# Editing a nanobody against ribosomal protein bS6

The target is small ribosomal subunit protein bS6 from Desulfobulbaceae.

Target sequence: MRNYESVIIVRPSAGSEAELTGVIDKYSGVITAHEGEIGGVDRWGLKKLAYPISKETQGVYLLFRYTTSPDGIKELERLLRIDDRILKFLTVKLTGEEAPFTPSEDEGGNGDEEAAGDEAEGNDNNEDNGEDNA

Starting nanobody, numbered sequentially rather than by an antibody scheme: QVQLQESGGGLVQPGGSLRLSCAASGSTENIYRTGWYRQAPGKQREQVATIYIFDPAEYADSVKGRFTISRDNAKNTVYLQMNSLKPEDTAVYYCNARTYDDDRTAYNSWGQGTQVTVSS

In silico complex, binder last:
Amino acid sequence: MRNYESVIIVRPSAGSEAELTGVIDKYSGVITAHEGEIGGVDRWGLKKLAYPISKETQGVYLLFRYTTSPDGIKELERLLRIDDRILKFLTVKLTGEEAPFTPSEDEGGNGDEEAAGDEAEGNDNNEDNGEDNA
Amino acid sequence: QVQLQESGGGLVQPGGSLRLSCAASGSTENIYRTGWYRQAPGKQREQVATIYIFDPAEYADSVKGRFTISRDNAKNTVYLQMNSLKPEDTAVYYCNARTYDDDRTAYNSWGQGTQVTVSS
């Protein structure tokens, strides 16, 4: 089992809340069916693309953080390639030295309180660090 | 891999502006995420602004409307324009790039950091 992150860009026409939930549920299910576990899914909303992809100038960004088997990655990417809703995706294997993620802009989506992240309203986790005498 | 060099930090009065630069060298074609992070004394490092492959940008809520991240692909450089600076923006600012190798393994590269101090 290995940590992965996938950036998935969805067509704007498939970007309604109901359709995005369907995309998230489908691919989360693929991950979990292959002994995987979802660490989080960030919805970054509709964004302008640096260049058009399949005639779209915008896309709806999703970031999946998860674990799965190598076979899970193969099936995930196989399904992503044939899914007409998906403009582009990139999956990378994570090492363990990751920069902290900020689960931003979930005000219109899920995860509006990122209690697991560093940005839990006022940085409440700072007291658990103890003191650094810089 | 990728090497990062920050510049542009310094001392500035509240309400002032600074522009940070992060110059990248090496295998810059494999960068899929570049960002600015900051760490104030006694606090955890936090994301400030991030720009992804295909150029969408994300910002921490505390800096939205005041900070702008941008990229100059010809110079392999990412900028952070910081306007309307506040004392709570005081921190060491780090540039981070996430890259991947031929096996799709992600690595983080960090710059050395540049101090930003906002003080009367």
């Amino acid at each position: 089992m290995r940590n992965y992150e996938s950036v998935i860009i969805v067509r704007p026409s498939a970007g309604s809340e109901a359709e995005l939930t369907g995309v998230i549920d489908k691919y989360s299910g693929v991950i979990t069916a292959h002994e995987g576990e979802i660490g989080g899914v960030d919805r970054w909303g509709l964004k302008k693309l640096a260049y058009p992809i399949s005639k779209e100038t915008q896309g709806v960004y999703l970031l999946f953080r998860y674990t799965t088997s190598p076979d899970g990655i193969k099936e995930l990417e196989r399904l992503l390639r044939i899914d007409d809703r998906i403009l582009k995706f990139l999956t990378v294997k994570l090492t363990g030295e990751e920069a902290p993620f900020t689960p931003s802009e979930d005000e219109g989506g899920n995860g509006d309180e990122e209690a697991a992240g560093d940005e839990a309203e006022g940085n409440d986790n700072n007291e658990d660090n103890g003191e650094d005498n810089a | 891999q990728v090497q990062l060099q920050e510049s542009g930090g310094g001392l500035v009065q509240p309400g002032g502006s600074l522009r940070l630069s992060c110059a990248a060298s090496g295998s810059t074609e494999n960068i899929y995420r570049t960002g600015w992070y900051r760490q104030a004394p006694g606090k955890q490092r936090e994301q400030v602004a991030t720009i992804y492959i295909f150029d969408p940008a994300e910002y921490a809520d505390s800096v939205k409307g005041r900070f702008t991240i941008s990229r100059d692909n010809a110079k392999n450089t990412v900028y952070l324009q910081m306007n309307s600076l506040k004392p709570e923006d005081t921190a060491v600012y780090y540039c981070n790039a996430r890259t991947y190798d031929d096996d799709r393994t992600a690595y983080n590269s960090w710059g050395q950091g540049t101090q930003v101090t906002v003080s009367s």

Every structure and binding effect described here is a computational prediction, not a measurement.

## Step 1: Y52L/E58K

What happens when the binder's CDR2 loop trades a tyrosine for leucine and a glutamate for lysine?

Result: Predicted affinity is higher, and both edits are carried forward. Both positions still lie against target W44, but the binder shifts, bringing its T50 onto that tryptophan and its R33 into a salt bridge with target E5. The smaller leucine may allow a closer fit, though neither edit can be credited alone.

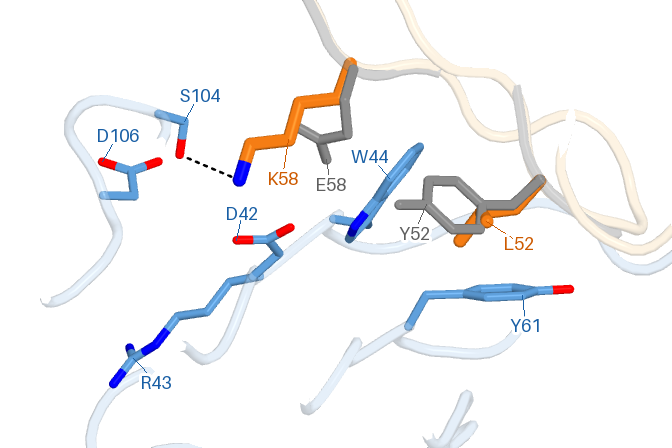
Y52L/E58K near target W44 and Y61, with old side chains in gray, new ones in orange and target residues in blue. Throughout, dashed lines are the polar contacts of just the one model drawn; the text follows the consensus of the predictions, so the two can differ.

## Step 2: R33M/D103E

Does it help to remove a positive charge from CDR1 while lengthening an acidic side chain in CDR3?

Result: The variant ranks about level with the best design so far, which stays. Binder M33 cannot keep the salt bridge and only grazes target E5 and L63. Meanwhile, binder E103 gains a backbone hydrogen bond to target K93, and binder Y32, Y37 and N108 pick up contacts that may offset the loss.

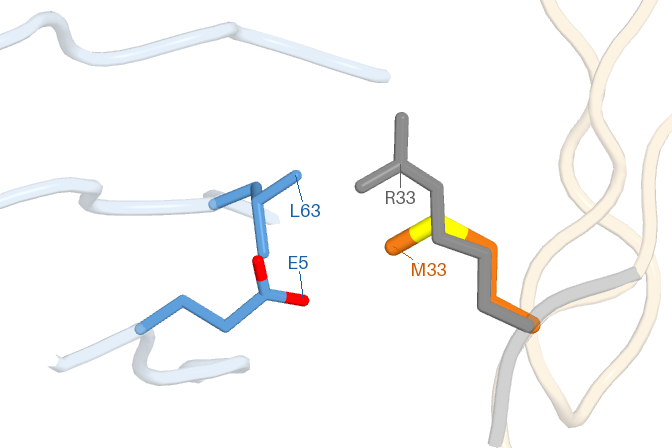
R33M beside target E5 and L63.

## Step 3: R33A/D103S

What if the same two positions shrink instead?

Result: Predicted binding is essentially unchanged, and neither edit is kept. Binder A33 still touches target F101, while binder S103 remains at the fringe of target K93. The salt bridge is lost again, and binder Y32 and Y37 again gain contacts, suggesting that the interface can compensate for it.

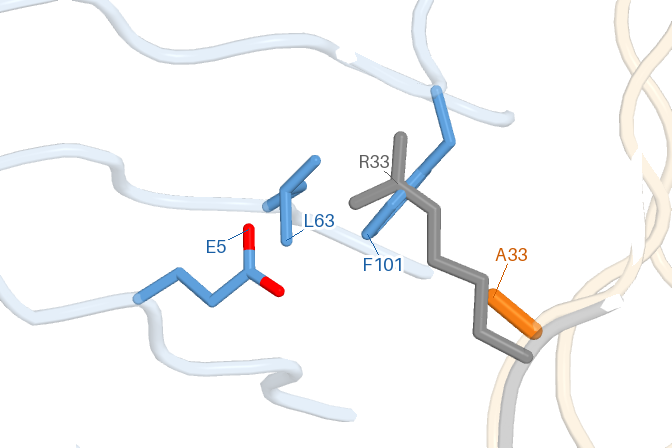
R33A with target E5, L63 and F101.

## Step 4: L52T

How does threonine compare with leucine at CDR2 position 52?

Result: It scores far below the best design so far, so leucine stays. Binder L52 rests against target W44, whereas the threonine variant cannot be placed reliably on the target. Threonine is shorter, polar and branched near the backbone, so a plausible reading is that this spot needs a longer hydrophobic reach.

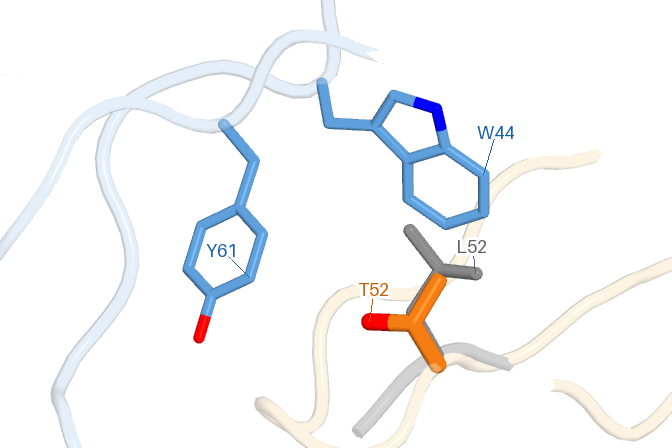
L52T laid onto the earlier pose, near target W44 and Y61.

## Step 5: D103E/R104T

What comes of pairing glutamate at 103 with threonine in place of the neighboring CDR3 arginine?

Result: The pair is predicted to impair binding and is dropped. Binder R104 had leaned on target L90 and shared a backbone hydrogen bond with target K93, but the variant has no dependable structure to compare. D103E was tolerated in step 2, which casts suspicion on R104T without isolating it.

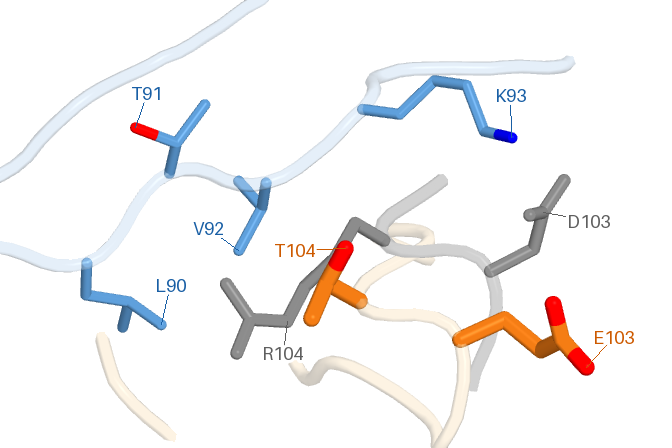
D103E/R104T along target L90, T91, V92 and K93.

## Step 6: L52V/P56N

How does CDR2 respond to valine at 52 and asparagine in place of its proline?

Result: This version comes out behind in the prediction and is set aside. Binder V52 still meets target W44. Binder N56 hydrogen bonds to the backbone of that tryptophan and stays against target K47, but lacks the proline's contact with target Y61. Either that loss or valine's shorter reach could be responsible.

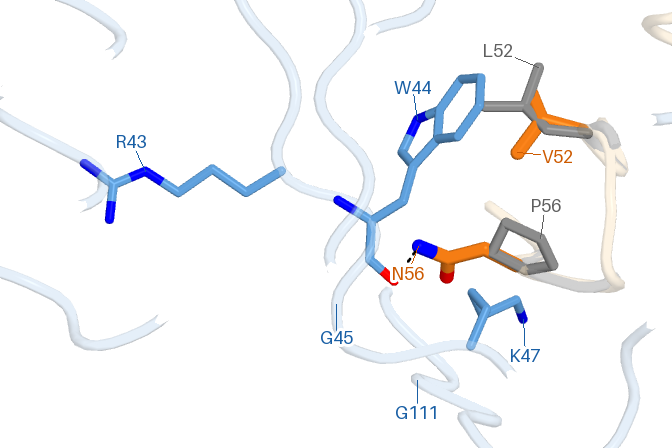
L52V/P56N near target W44, G45 and K47.

## Step 7: A57D/Y100W

What does an added negative charge in CDR2 do alongside a larger aromatic ring in CDR3?

Result: The design ranks worse, and both edits are discarded. Binder W100 covers target L90 and V92, just as the tyrosine did. Binder D57 makes a backbone hydrogen bond to target K47, which the alanine only brushed. These contacts do not explain the decline.

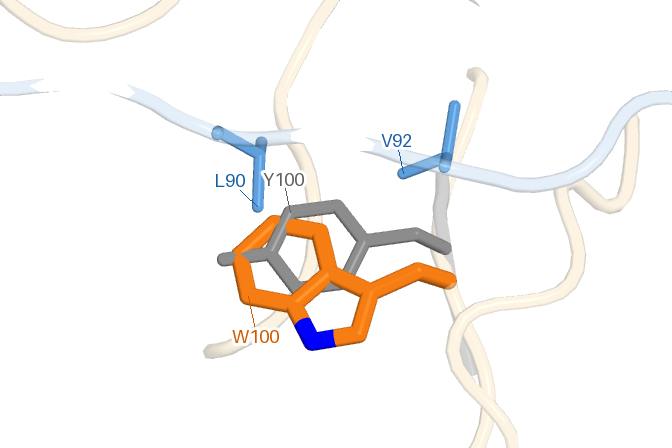
Y100W against target L90 and V92.

## Step 8: F54W

Does CDR2 position 54 prefer phenylalanine or tryptophan?

Result: Tryptophan is predicted to improve binding and joins the best design so far. It keeps the phenylalanine's contacts with target I9, Y51 and Y61 and also reaches target K88. The adjusted pose adds a hydrogen bond to target Y51 and backbone hydrogen bonds with target A50 and Y61. Tryptophan offers a broader ring and an NH donor, which probably suit this mix of hydrophobic and polar groups.

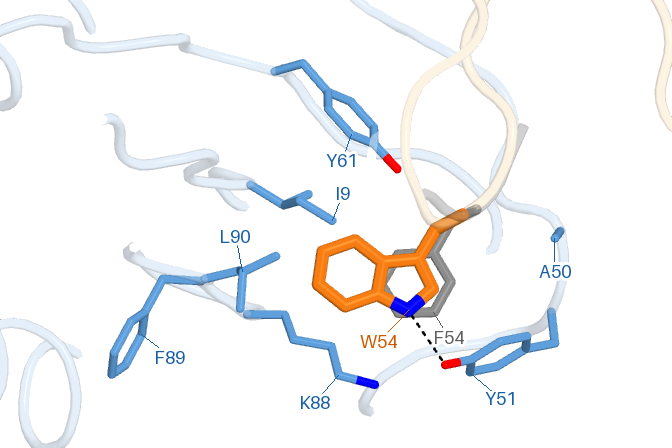
F54W among target I9, A50, Y51, Y61 and K88.

## Step 9: R33P/A106M

What follows from a proline in CDR1 and a methionine in CDR3?

Result: Predicted affinity is much lower, and the edits are left behind. No reliable complex emerges. Binder R33 had paired with target E5, and binder A106 had sat against target V92 and L94, its backbone bonded to target K93. Earlier variants tolerated losing the arginine, so backbone strain from proline or crowding by methionine seems the likelier cause.

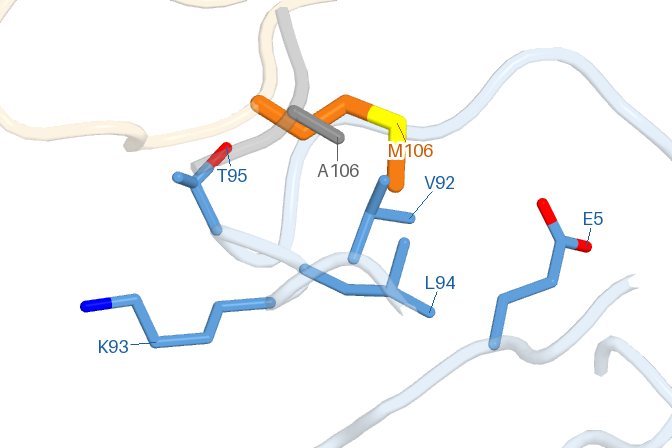
A106M laid onto the earlier pose, beside target V92, K93 and L94.

## Step 10: D55V

How does a hydrophobic valine fare in place of the CDR2 aspartate?

Result: It scores below the best design so far and is not kept. Binder D55 lay against target A50, while the valine moves onto target K47 and Y61, making a backbone hydrogen bond to the latter. Its neighbors appear to pay for this: binder W54 and P56 lose their packing against target Y61, and binder A57 loses its backbone bond to target K47.

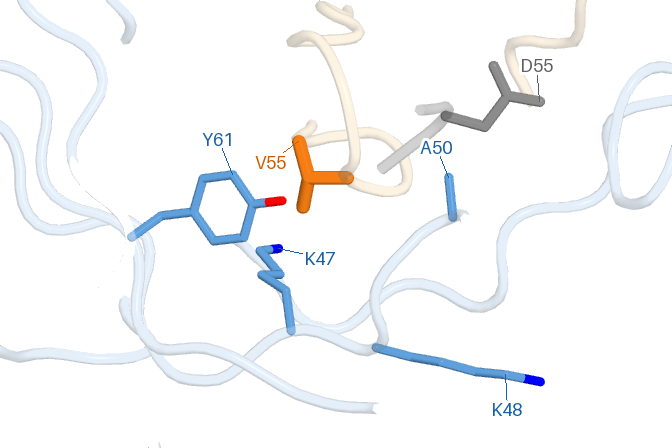
D55V near target K47, K48, A50 and Y61.

## Step 11: I53W/K58S

What if CDR2 gains bulk at 53 and sheds it at 58?

Result: The combination ranks worse and is dropped. Binder I53 had skimmed target Y61 and L90, and the tryptophan finds no consistent partner. Binder S58 touches target W44 and F101. The damage may lie at binder W54, which loses its contact with target I9 and its backbone bonds with target A50 and Y61.

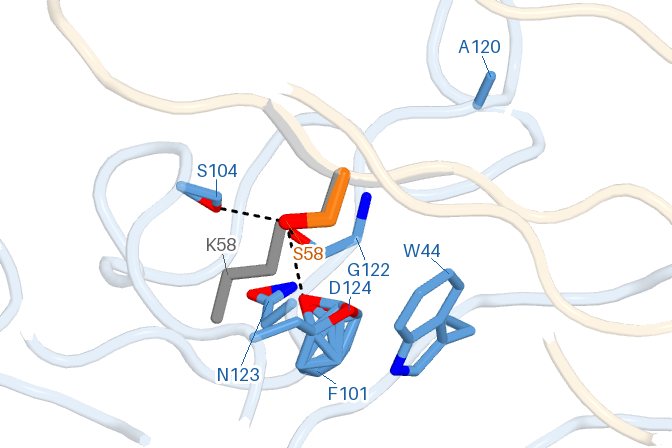
K58S near target W44 and F101.

## Step 12: P56Y

Is an aromatic ring a better or worse fit than proline at CDR2 position 56?

Result: Predicted affinity is lower with tyrosine, so the edit is discarded. Binder Y56 keeps the contacts with target W44, K47 and Y61 and adds a hydrogen bond to the backbone of target W44. However, the backbone bonds from binder W54 to target A50 and binder A57 to target K47 disappear. The larger ring may unseat the loop.

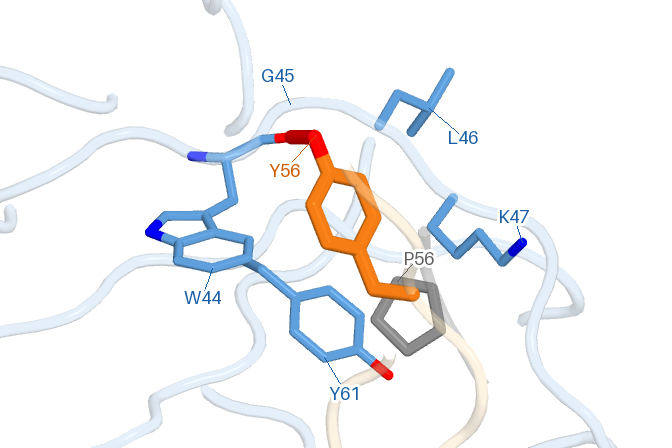
P56Y beside target W44, K47 and Y61.

## Step 13: K58W

What does tryptophan do in place of the lysine near the end of CDR2?

Result: The prediction is roughly a tie, and lysine stays. Either side chain rests on target W44, and binder N108 slips away from target E98 in the variant. Neither positive charge nor aromatic bulk seems decisive at this position.

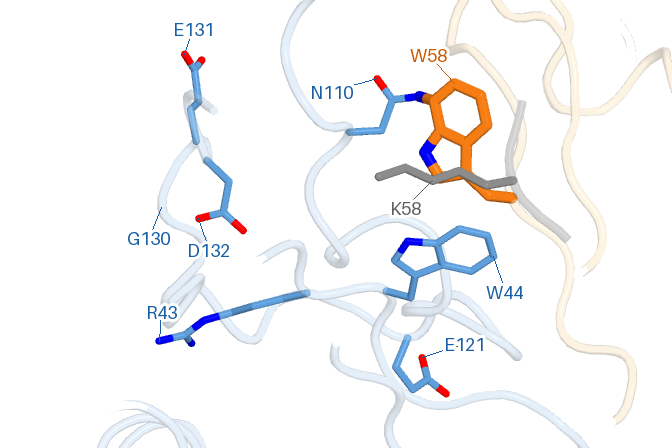
K58W next to target R43 and W44.

## Step 14: L52P/I53M

How do proline and methionine perform side by side in CDR2?

Result: The variant comes out far behind in the prediction and is abandoned. In the best design so far, binder L52 contacts target V7 and W44, but the variant has no trustworthy placement. Proline shortens the side chain and removes a backbone NH. That fits the sensitivity seen with L52T, although I53M may contribute.

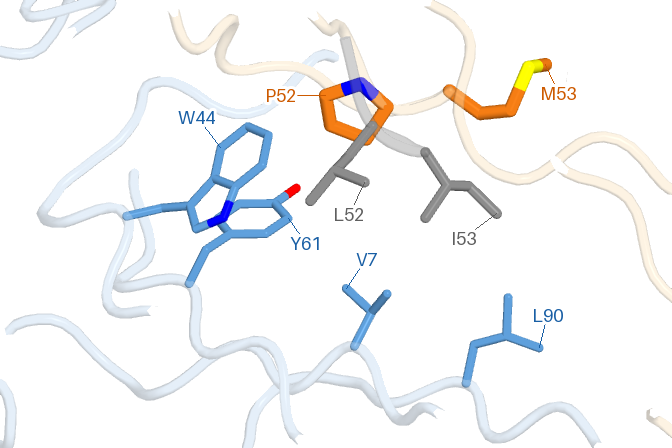
L52P/I53M laid onto the earlier pose, near target V7, W44, Y61 and L90.

## Step 15: W54L/Y59R

What happens when two CDR2 aromatics become leucine and arginine?

Result: The design ranks far worse, so both aromatics stay. Binder L54 touches target V7, I9 and K88 but has none of the tryptophan's hydrogen bonds or its contacts with target Y51 and Y61. Binder R59 gains a salt bridge with target E113, where the tyrosine had no regular partner. Given step 8, losing the tryptophan is the likelier cause.

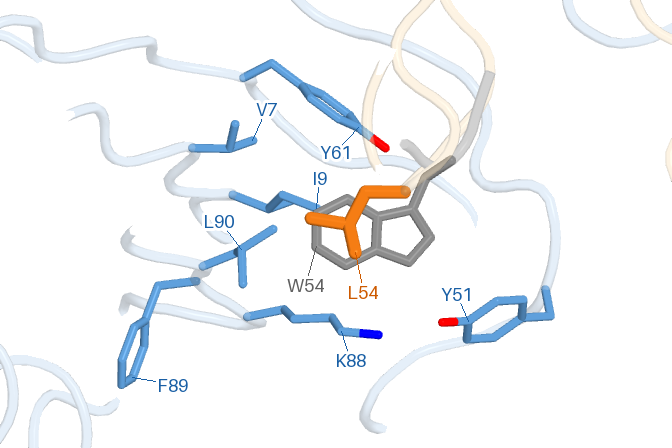
W54L among target V7, I9, Y51, Y61 and K88.

## Step 16: D55G/P56G

What is the effect of two consecutive glycines in CDR2?

Result: The pair scores far above the best design so far and is carried forward. The old contacts with target A50, W44, K47 and Y61 give way to backbone hydrogen bonds from both glycines to target Y61. Binder L52 now reaches target Y61 and L63, while binder W54 trades packing against target Y61 for target I53.

Glycine allows backbone angles that other residues resist, which may let the loop settle more closely. Neither edit is tested alone, so the gain belongs to the pair.

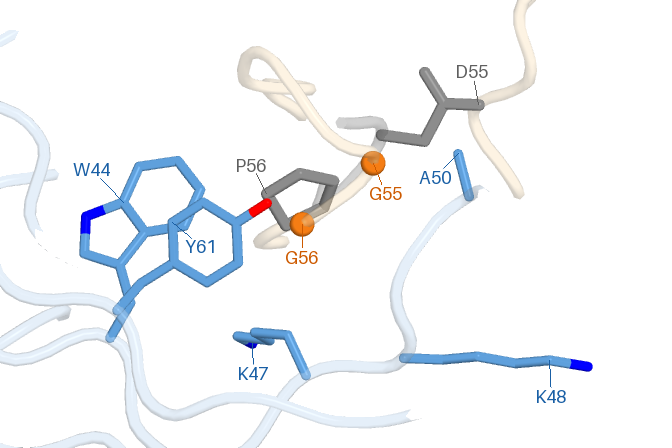
D55G/P56G near target W44, K47, A50 and Y61.

## Step 17: A57T/N108S

What do small hydroxyl-bearing side chains do at 57 in CDR2 and 108 in CDR3?

Result: Together they are predicted to improve binding, and both are kept. Binder T57 retains the backbone bond to target K47. Where binder N108 only grazed target E97, serine lies against target E98 and hydrogen bonds to the backbone of target A99. Binder R33 also regains contact with target F101. The clearer change is at 108, but the two contributions cannot be separated.

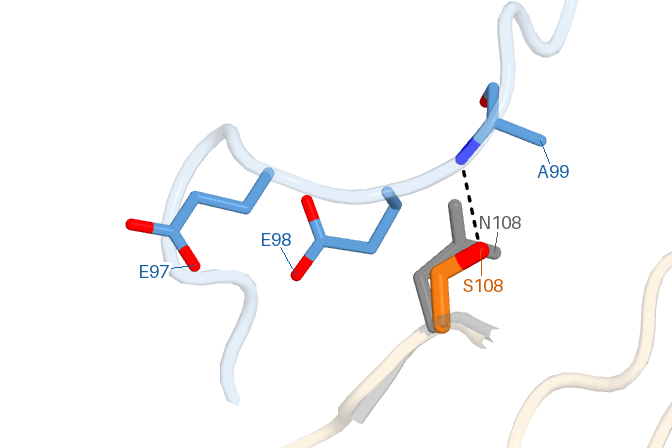
N108S beside target E97, E98 and A99.

## The design with Y52L/F54W/D55G/P56G/A57T/E58K/N108S

The best design overall combines steps 1, 8, 16 and 17. It ranks far better than the start, and its interface is predicted with confidence.

Final sequence: QVQLQESGGGLVQPGGSLRLSCAASGSTENIYRTGWYRQAPGKQREQVATILIWGGTKYADSVKGRFTISRDNAKNTVYLQMNSLKPEDTAVYYCNARTYDDDRTAYSSWGQGTQVTVSS

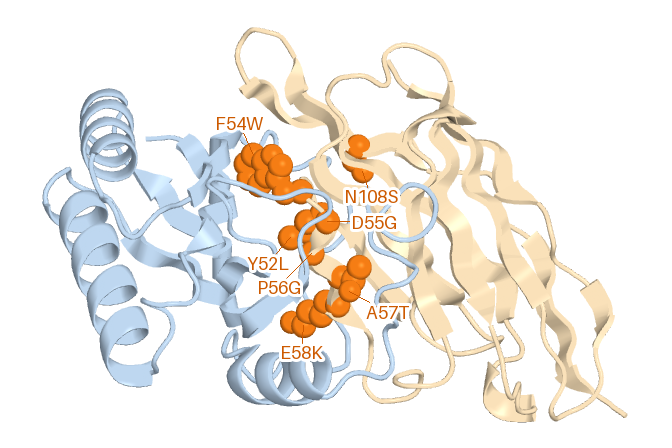
The final complex, with the target in pale blue, the binder in pale orange and side chains that differ from the start as orange spheres.

## What this target wants from a binder

The predictions favor a CDR2 that fits closely around target W44, Y51 and Y61. Among the residues tried, that means hydrophobic leucine at binder position 52, tryptophan at 54 for both packing and hydrogen bonding, and glycines at 55 and 56 that bond through their backbones. Binder position 58 is more tolerant, accepting lysine or tryptophan.

Elsewhere, binder Y32 and Y100 cover target L90 and V92, while binder D103, R104 and A106 make backbone bonds with target K93. Small, polar T57 and S108 are favored as a pair on the binder. The salt bridge between binder R33 and target E5 appears replaceable.

The predictions disfavor threonine at binder position 52, valine at 55 and tyrosine at 56, along with combinations that put proline at 33 or 52 or remove W54 or R104. Above all, they argue against gaining a local contact at the cost of CDR2's backbone bonds to target K47, A50 and Y61.